# Designing a minibinder against a bacterial PIN domain-containing protein

The target is a bacterial PIN domain-containing protein.

Target sequence: MAGKRFKVFLDSNVIISGLFSDKGAPRIILDLLCLGLPFLIGATGQYNLVEIERNIMKKMPQVLPLYKEYLPKVNLEIVPLPSSKDIKKLFGHISDKDMPVLASAIMGNADFLVTGDKKDFAKLEAKNKYHFKILTPAEFLNIILPEILKVLQSDRNN

Starting binder: MRRFGIRSSAERREYRRFARRIARILIELYRRARRNNGGRFTPEEARIASALQPILARLLRALFRR

Structure prediction before any mutation:
């Protein structure tokens, strides 16, 4: 029985990309999470939320009202800021800027970390050091869309 | 203009794949509605369809540049 629920941790760049464009895999992921499917749980970190708001205020402050209206509908679990001890465990494994994101995904017990910057994380996954898979938005959609279909097919009456 | 189109052949193949899979989900929802509810969606099925139909439409427009 593992696998009856999928928890996907979204990196900041995925949430930002989904807000700024309605044509890519990031927006599709955000829209799917808005459905509240019981087997698909979205998460991000409090660190990521601070980074997103900073990015919006710096680059496109006019998007802030849309962000504040849309983000609650995505139904994200918010993982608390990692402690300095949790971050220090990652020294040497990944760049300093990505350590809080990785720590947050670990603390959140994610099954997947979805990021547009897969290269910074993919070598860690290849070493099989963490229990979650690191995927691009498109790679995640290629997994979750067939799973949604399977769930619908398994619920039909015989 | 160019900001509404798909920019590469790799991106086009990716979007075709998403459109195909979303269409299959919508087809399964319609099949369930016909079998179980006389062709009417349950509230959950309606929510899923209402989210996926616009996504499919956007993907098809991008793929066919209309």
């Amino acid at each position: 029985m593992a696998g009856k629920r999928f928890k996907v941790f979204l990196d900041s760049n995925v949430i930002i990309s989904g807000l700024f464009s309605d044509k890519g895999a990031p927006r599709i992921i955000l829209d799917l999470l808005c459905l509240g499917l019981p087997f698909l749980i979205g998460a991000t970190g409090q660190y990521n939320l601070v980074e997103i708001e900073r990015n919006i205020m710096k680059k496109m402050p006019q998007v802030l009202p849309l962000y504040k209206e849309y983000l609650p509908k995505v139904n994200l679990e918010i993982v608390p800021l990692p402690s300095s001890k949790d971050i220090k465990k990652l020294f040497g494994h990944i760049s300093d800027k990505d350590m809080p994101v990785l720590a947050s995904a670990i603390m959140g017990n994610a099954d997947f970390l979805v990021t547009g910057d897969k290269k910074d994380f993919a070598k860690l996954e290849a070493k099989n050091k963490y229990h979650f898979k690191i995927l691009t938005p498109a790679e995640f959609l290629n997994i979750i869309l067939p799973e949604i279909l399977k769930v619908l097919q398994s619920d039909r009456n015989n | 203009m160019r900001r509404f189109g798909i920019r590469s052949s790799a991106e086009r193949r990716e979007y075709r794949r998403f459109a195909r899979r979303i269409a299959r989900i919508l087809i399964e929802l319609y099949r369930r509605a016909r079998r179980n509810n006389g062709g009417r969606f349950t509230p959950e099925e309606a929510r899923i369809a209402s989210a996926l139909q616009p996504i499919l439409a956007r993907l098809l427009r991008a793929l066919f540049r209309r």

All structures and binding effects here are inferred by computation, not measured.

## The contact faces of the binder's helices

What happens when the starting binder takes F4Y, I25E, R32V and E45D?

Predicted binding is far weaker, and the variant has no reliable pose. The binder's I25, in helix 1, sits against target L145, I148 and L149, where a glutamate would plausibly be costly to bury. R32V also removes a side chain that hydrogen-bonds to the backbone of target L152, so the blame may be shared.

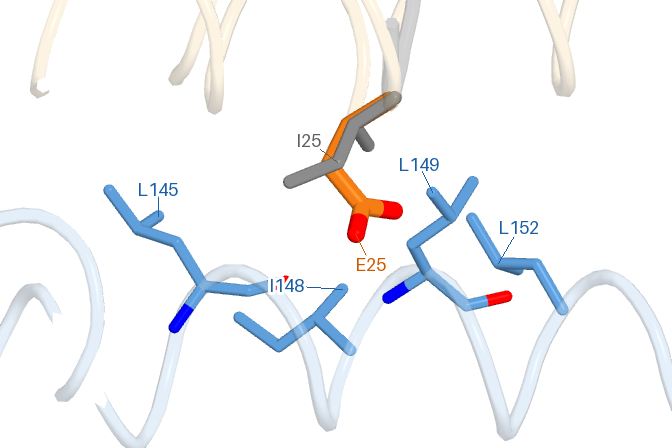
I25E is laid onto the earlier pose beside target L145, I148, L149 and L152, with the old side chain gray, the new one orange and the target blue. In every panel, a dashed line is a polar contact in that particular model; some don't hold up in repeat predictions, and the text doesn't count them.

How do E14I, R20E, Y30F and N36R fare against the incumbent, still the starting design?

The variant underperforms in silico. Of the residues replaced, only E14 has a steady contact, with target A138. No dependable pose emerges, and the contacts do not explain the loss.

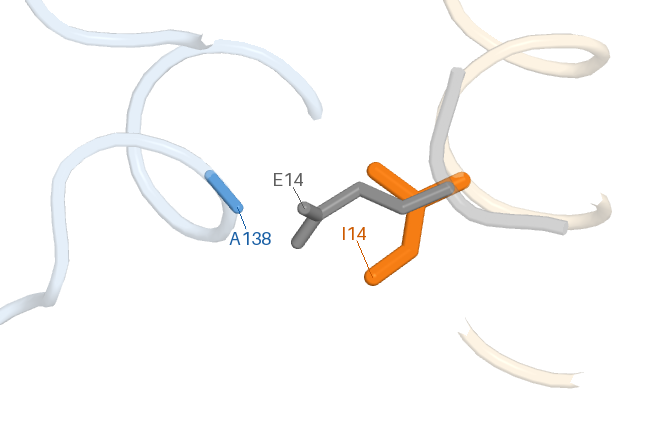
E14I is shown with target A138.

What do F4H, R21W, I25K and L59F do together?

They are predicted to diminish binding greatly, leaving the binder's placement uncertain. Binder R21 hydrogen-bonds to target N142 in the incumbent, while F4 and L59 only graze the target. Position 25 again receives a charge, now positive, which suggests that the hydrophobic patch opposite accepts neither sign.

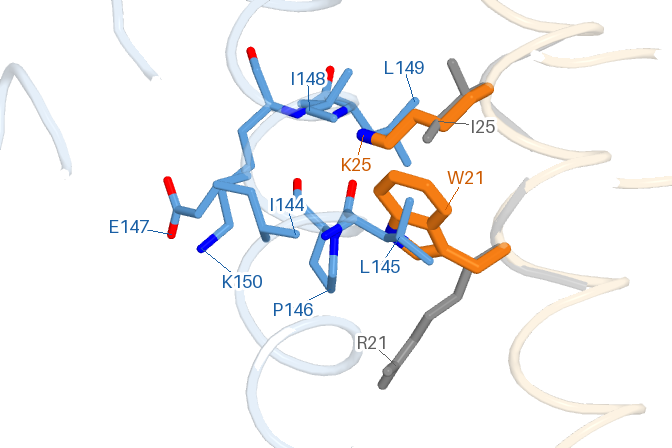
R21W and I25K are overlaid on the earlier pose near target L145, P146, I148 and L149.

What comes of pairing R35W with I55T?

The result is a large predicted loss, with no trustworthy pose. Replacing binder R35 removes a positive charge close to target R156, which might be expected to help. However, I55 in helix 2 rests on target I28 and D31, and the smaller, more polar threonine may cover that surface poorly.

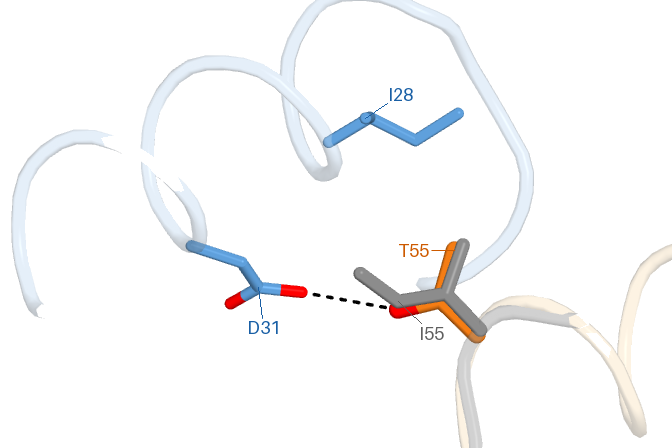
I55T appears beside target I28 and D31.

## Around binder positions 18 and 21

How does the binder respond to F18Y and R24W?

The pair is predicted to be deleterious. Binder F18 nestles among target A25, A138 and L141, and R24 lies against target L149. Tyrosine's hydroxyl may lack a partner in that nonpolar site, but without a settled pose the bulky W24 is equally suspect.

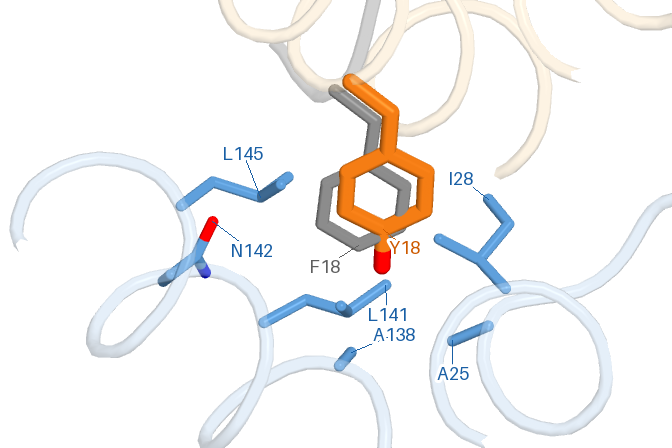
F18Y is drawn among target A25, I28, A138, L141, N142 and L145.

What about Y15F, F18N, R21I and R32M?

This variant underperforms heavily in silico and cannot be placed with confidence. Asparagine takes away the ring at binder position 18, probably leaving its site underfilled. Isoleucine and methionine also cannot reproduce the arginines' hydrogen bonds to target N142 and the backbone of target L152.

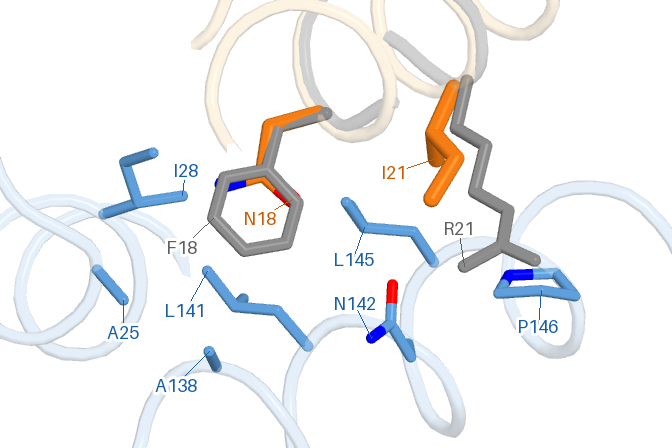
F18N and R21I are superposed on the earlier pose near target A25, A138, L141, N142 and P146.

Do R21Q, I25F, L52W and I55M help or hurt?

Binding is predicted to be much weaker. All the mutated positions are within reach of the target, though binder L52 only brushes target L32. Larger rings at 25 and 52 may crowd the interface despite being hydrophobic, but there is no firm pose to check this against.

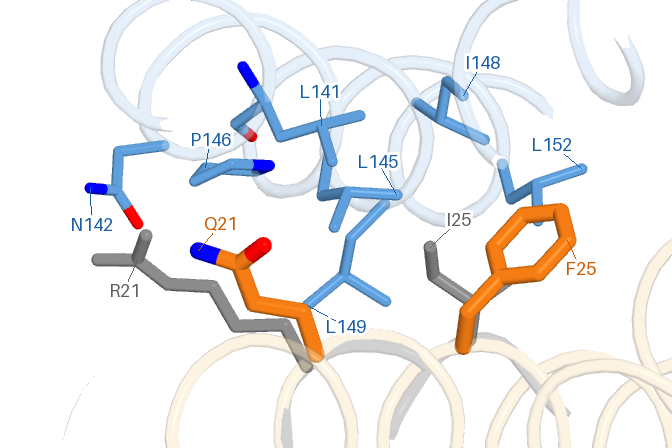
R21Q and I25F are laid onto the earlier pose beside target N142, L145, I148 and L149.

What is the effect of R21T with I25E?

The combination is predicted to be strongly deleterious, and its pose is unresolved. Threonine is probably too short to keep binder R21's hydrogen bonds to target N142. Glutamate again faces target L145, I148 and L149, and its recurrence in a large loss makes it the likelier cause.

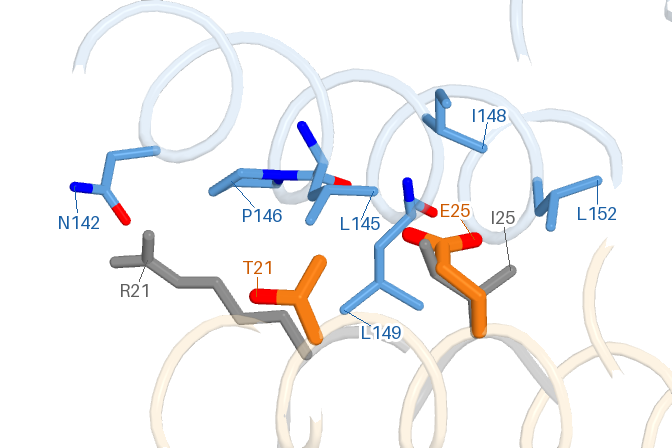
R21T and I25E are overlaid on the earlier pose near target N142, L145, P146, I148 and L149.

How do E14D, R17L, F18W and R24Q fare?

They are predicted to boost binding greatly, and all four carry forward in the new incumbent. Binder W18 keeps the phenylalanine's contacts with target A25, A138 and L141, extends to G24, I28 and L145, and hydrogen-bonds to N142. Its indole offers both a broad nonpolar face and an NH donor, which suits a hydrophobic site with a polar rim.

Elsewhere, binder Y15 gains a hydrogen bond to the backbone of target G24, while binder R21 loses its bond to target N142. D14 and L17 only skim the target, and Q24 keeps the contact with target L149. F18W therefore looks like the main contributor, although no variant isolates it.

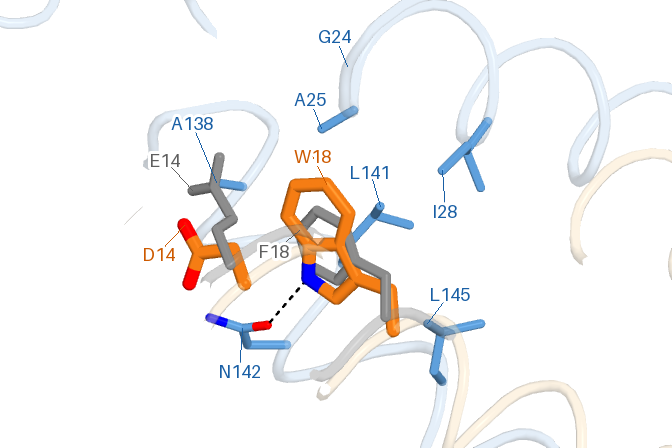
F18W and E14D are shown with target G24, A25, I28, A138, L141, N142 and L145.

## The C-terminal half of helix 1

What happens when this incumbent takes L17M, I25K, R32L and R65Y?

A large predicted loss follows, and the binder shifts on the target. K25 touches target L149 and L152, giving up the isoleucine's contacts with L145 and I148. Binder L32 meets target R156, and the arginine's hydrogen bond to the target L152 backbone is gone. New contacts, including a salt bridge from binder E45 to target R156, apparently cannot make up for the disturbed hydrophobic packing.

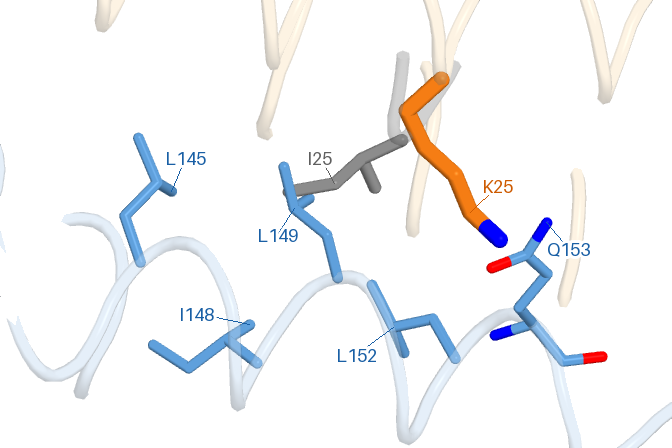
I25K appears with target L145, I148, L149, L152 and Q153.

Where do Y15L, Q24N, E28Q and R35W lead?

Predicted binding is far weaker, with no clear pose. Leucine cannot make binder Y15's hydrogen bond to the backbone of target G24. The mutations at 24 and 28 look mild, but both alter side chains lying against target L149, so several effects may add up.

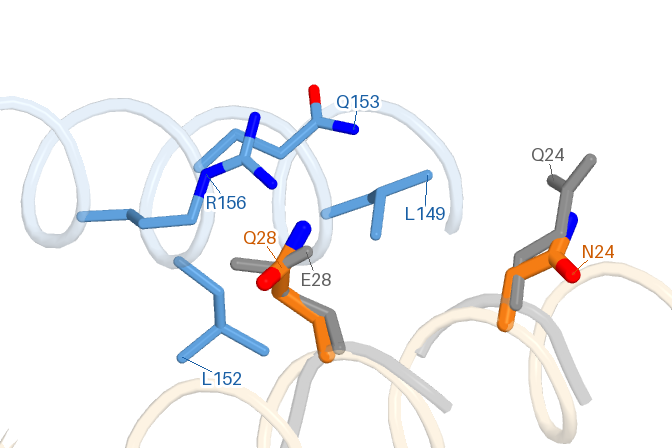
E28Q and Q24N are drawn near target L149, L152, Q153 and R156.

How does I25Y with R35E compare?

It underperforms the incumbent by a wide margin in silico. A glutamate at binder position 35 could in principle pair with target R156, but no credible pose shows this. Tyrosine at 25 may be too bulky for the space against target L145, I148 and L149, as suspected for phenylalanine.

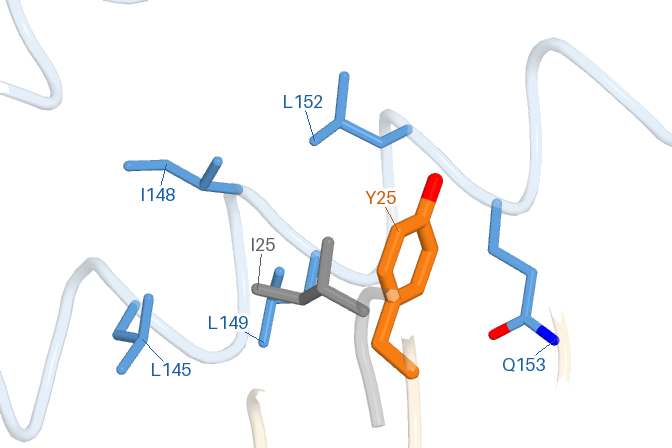
I25Y is shown beside target L145, I148, L149, L152 and Q153.

## Across helices 1 and 2

What do W18I, I25A, E28D and R58A do?

They are predicted to diminish binding sharply, and the new contacts are uncertain. Every mutation shortens a contacting side chain. The binder probably loses hydrophobic coverage at 18 and 25, and alanine cannot keep R58's salt bridge with target D31.

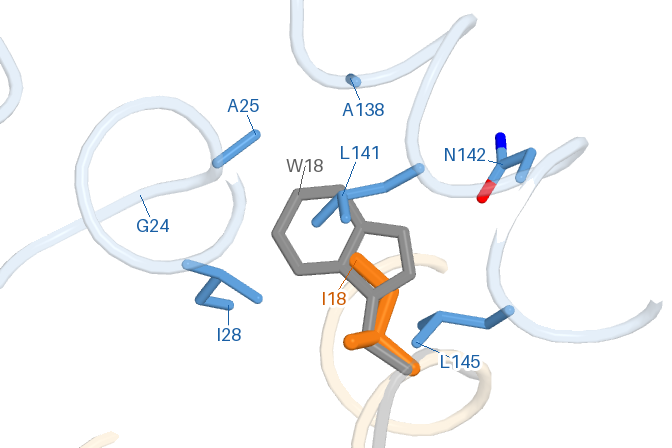
W18I is laid onto the earlier pose among target A25, I28, A138, L141, N142 and L145.

And W18Y, I25L, R32Y and I55K?

The predicted loss is large, and no pose is well supported. Tyrosine keeps binder position 18 aromatic but lacks the indole's breadth, while K55 would bring a charge to target I28, albeit near D31. In such company, the conservative I25L cannot be judged.

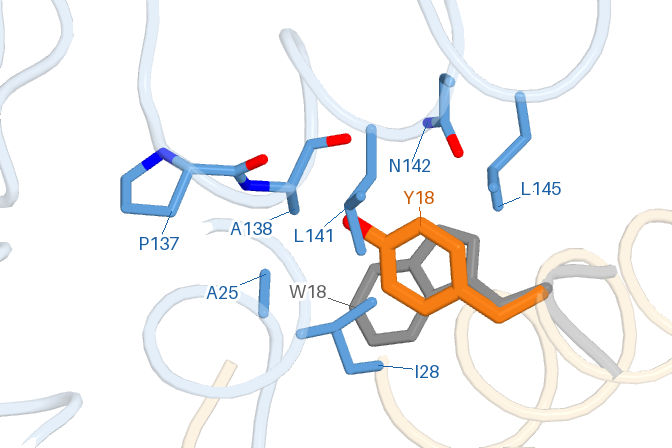
W18Y is superposed on the earlier pose near target A25, I28, A138, L141, N142 and L145.

What follows from R32K and R58E?

These mutations are predicted to be highly deleterious, with no reliable placement. R58E turns the binder's salt-bridge partner for target D31 into a like charge, also close to target D22, so repulsion is a reasonable inference. Lysine preserves the charge at 32 but may miss arginine's hydrogen bond to the backbone of target L152.

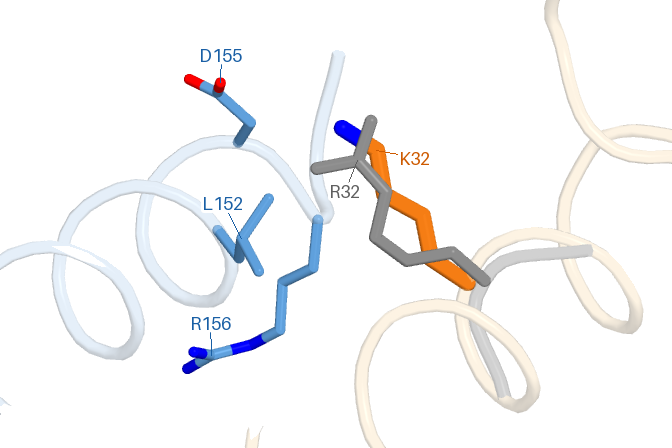
R32K appears alongside target L152, D155 and R156.

How does the binder respond to D14N, R47P, I48V and L59A?

Its predicted binding is much weaker and its pose indeterminate. In the incumbent, R47 hydrogen-bonds to the backbone of target L35, I48 lies against target L35 and L37, and L59 meets target I28. Proline removes that hydrogen-bond donor and may distort helix 2, while valine and alanine trim its hydrophobic face.

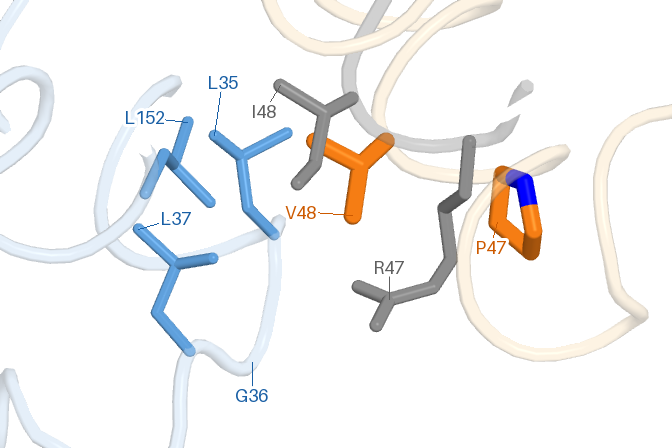
I48V and R47P are drawn with target L35, G36, L37 and L152.

What about W18V, I22K, E28T and A51E?

The variant underperforms severely in silico and finds no convincing pose. Valine is unlikely to fill the tryptophan's site. Charges also replace binder I22 and A51, which lean on target L145 and L35 respectively, and those leucines offer nothing to pair with them.

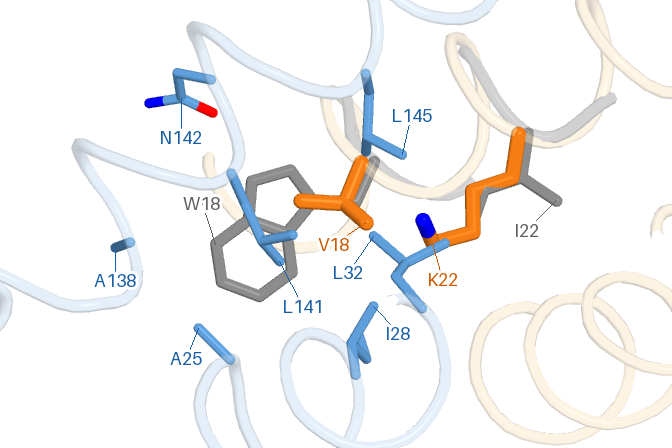
W18V and I22K are overlaid on the earlier pose near target A25, I28, L32, L141 and L145.

Do I25V, R47F, I48V and L59F help or hurt?

They bring a large predicted loss, and the variant's contacts cannot be assigned. Each valine removes a carbon from a binder isoleucine that touches target leucines, and F47 cannot hydrogen-bond to the backbone of target L35. All the new side chains are nonpolar, which suggests that hydrophobicity alone is not enough.

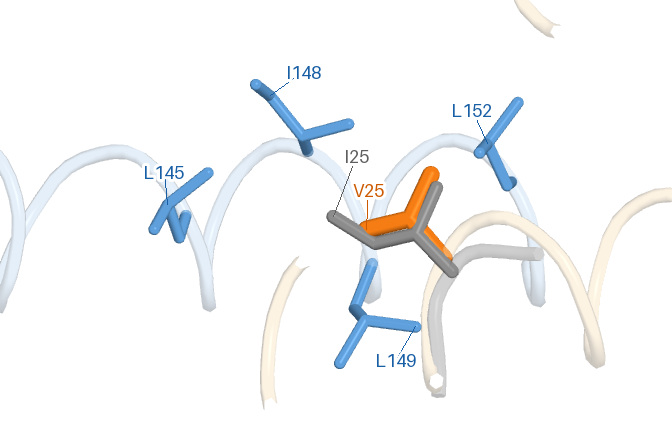
I25V is shown with target L145, I148, L149 and L152.

What is the effect of F4Y with R21T?

The variant outperforms the incumbent in silico, and both mutations are kept. Binder position 4, in a loop, has no steady target contact before or after. T21 rests on target L145 and P146, as the arginine does in the incumbent. Binder E28 loses contact with target L149, and binder R32 loses its hydrogen bond to the target L152 backbone, so the contacts do not explain the gain. Both mutations appear earlier in losing variants containing I25E, which adds to the suspicion on that glutamate, although the background differs.

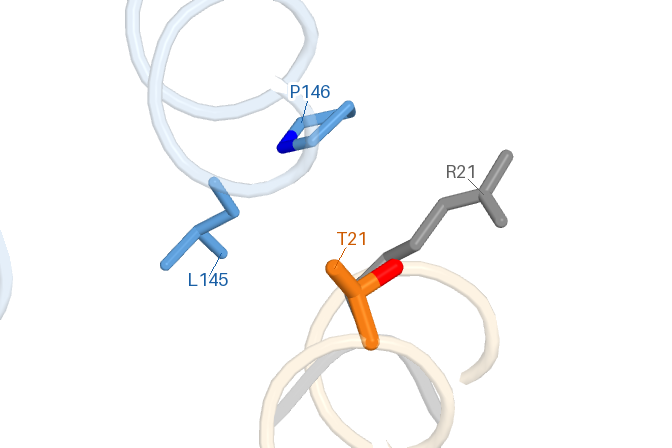
R21T appears beside target L145 and P146.

## The interface as a whole

The best design carries F4Y, E14D, R17L, F18W, R21T and R24Q. Its interface is confidently modelled, and its predicted binding is far stronger than the starting design's.

Final binder: MRRYGIRSSAERRDYRLWARTIAQILIELYRRARRNNGGRFTPEEARIASALQPILARLLRALFRR

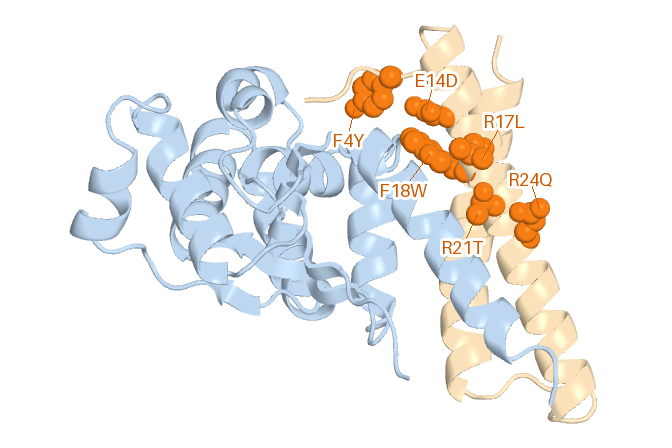
The final complex shows the target in pale blue, the binder in pale orange and the side chains that differ from the start as orange spheres.

What does this target want from a binder?

The predictions favor a closely fitted hydrophobic core. On helix 1, that means tryptophan at 18, covering target A25, I28, A138, L141 and L145 while hydrogen-bonding to N142, and isoleucine at 25 against target I148 and L149. Binder I22 and L29 extend this surface over target L145 and L152, and threonine suffices at 21 alongside W18. On helix 2, nonpolar I48 and A51 meet target L35, while I55 and L59 meet target I28.

Around the core, the favored design offers polar partners. Its D14 hydrogen-bonds to target N142 and its Y15 to the backbone of target G24. Binder E28, R32 and R58 form salt bridges with target R156, D155 and D31, respectively.

The predictions disfavor variants with a charge or an aromatic ring at binder position 25, a smaller side chain at 18, polar residues at 22, 51 or 55, an acid at 58, or proline in helix 2. Because every variant combines mutations, each of these preferences remains an inference.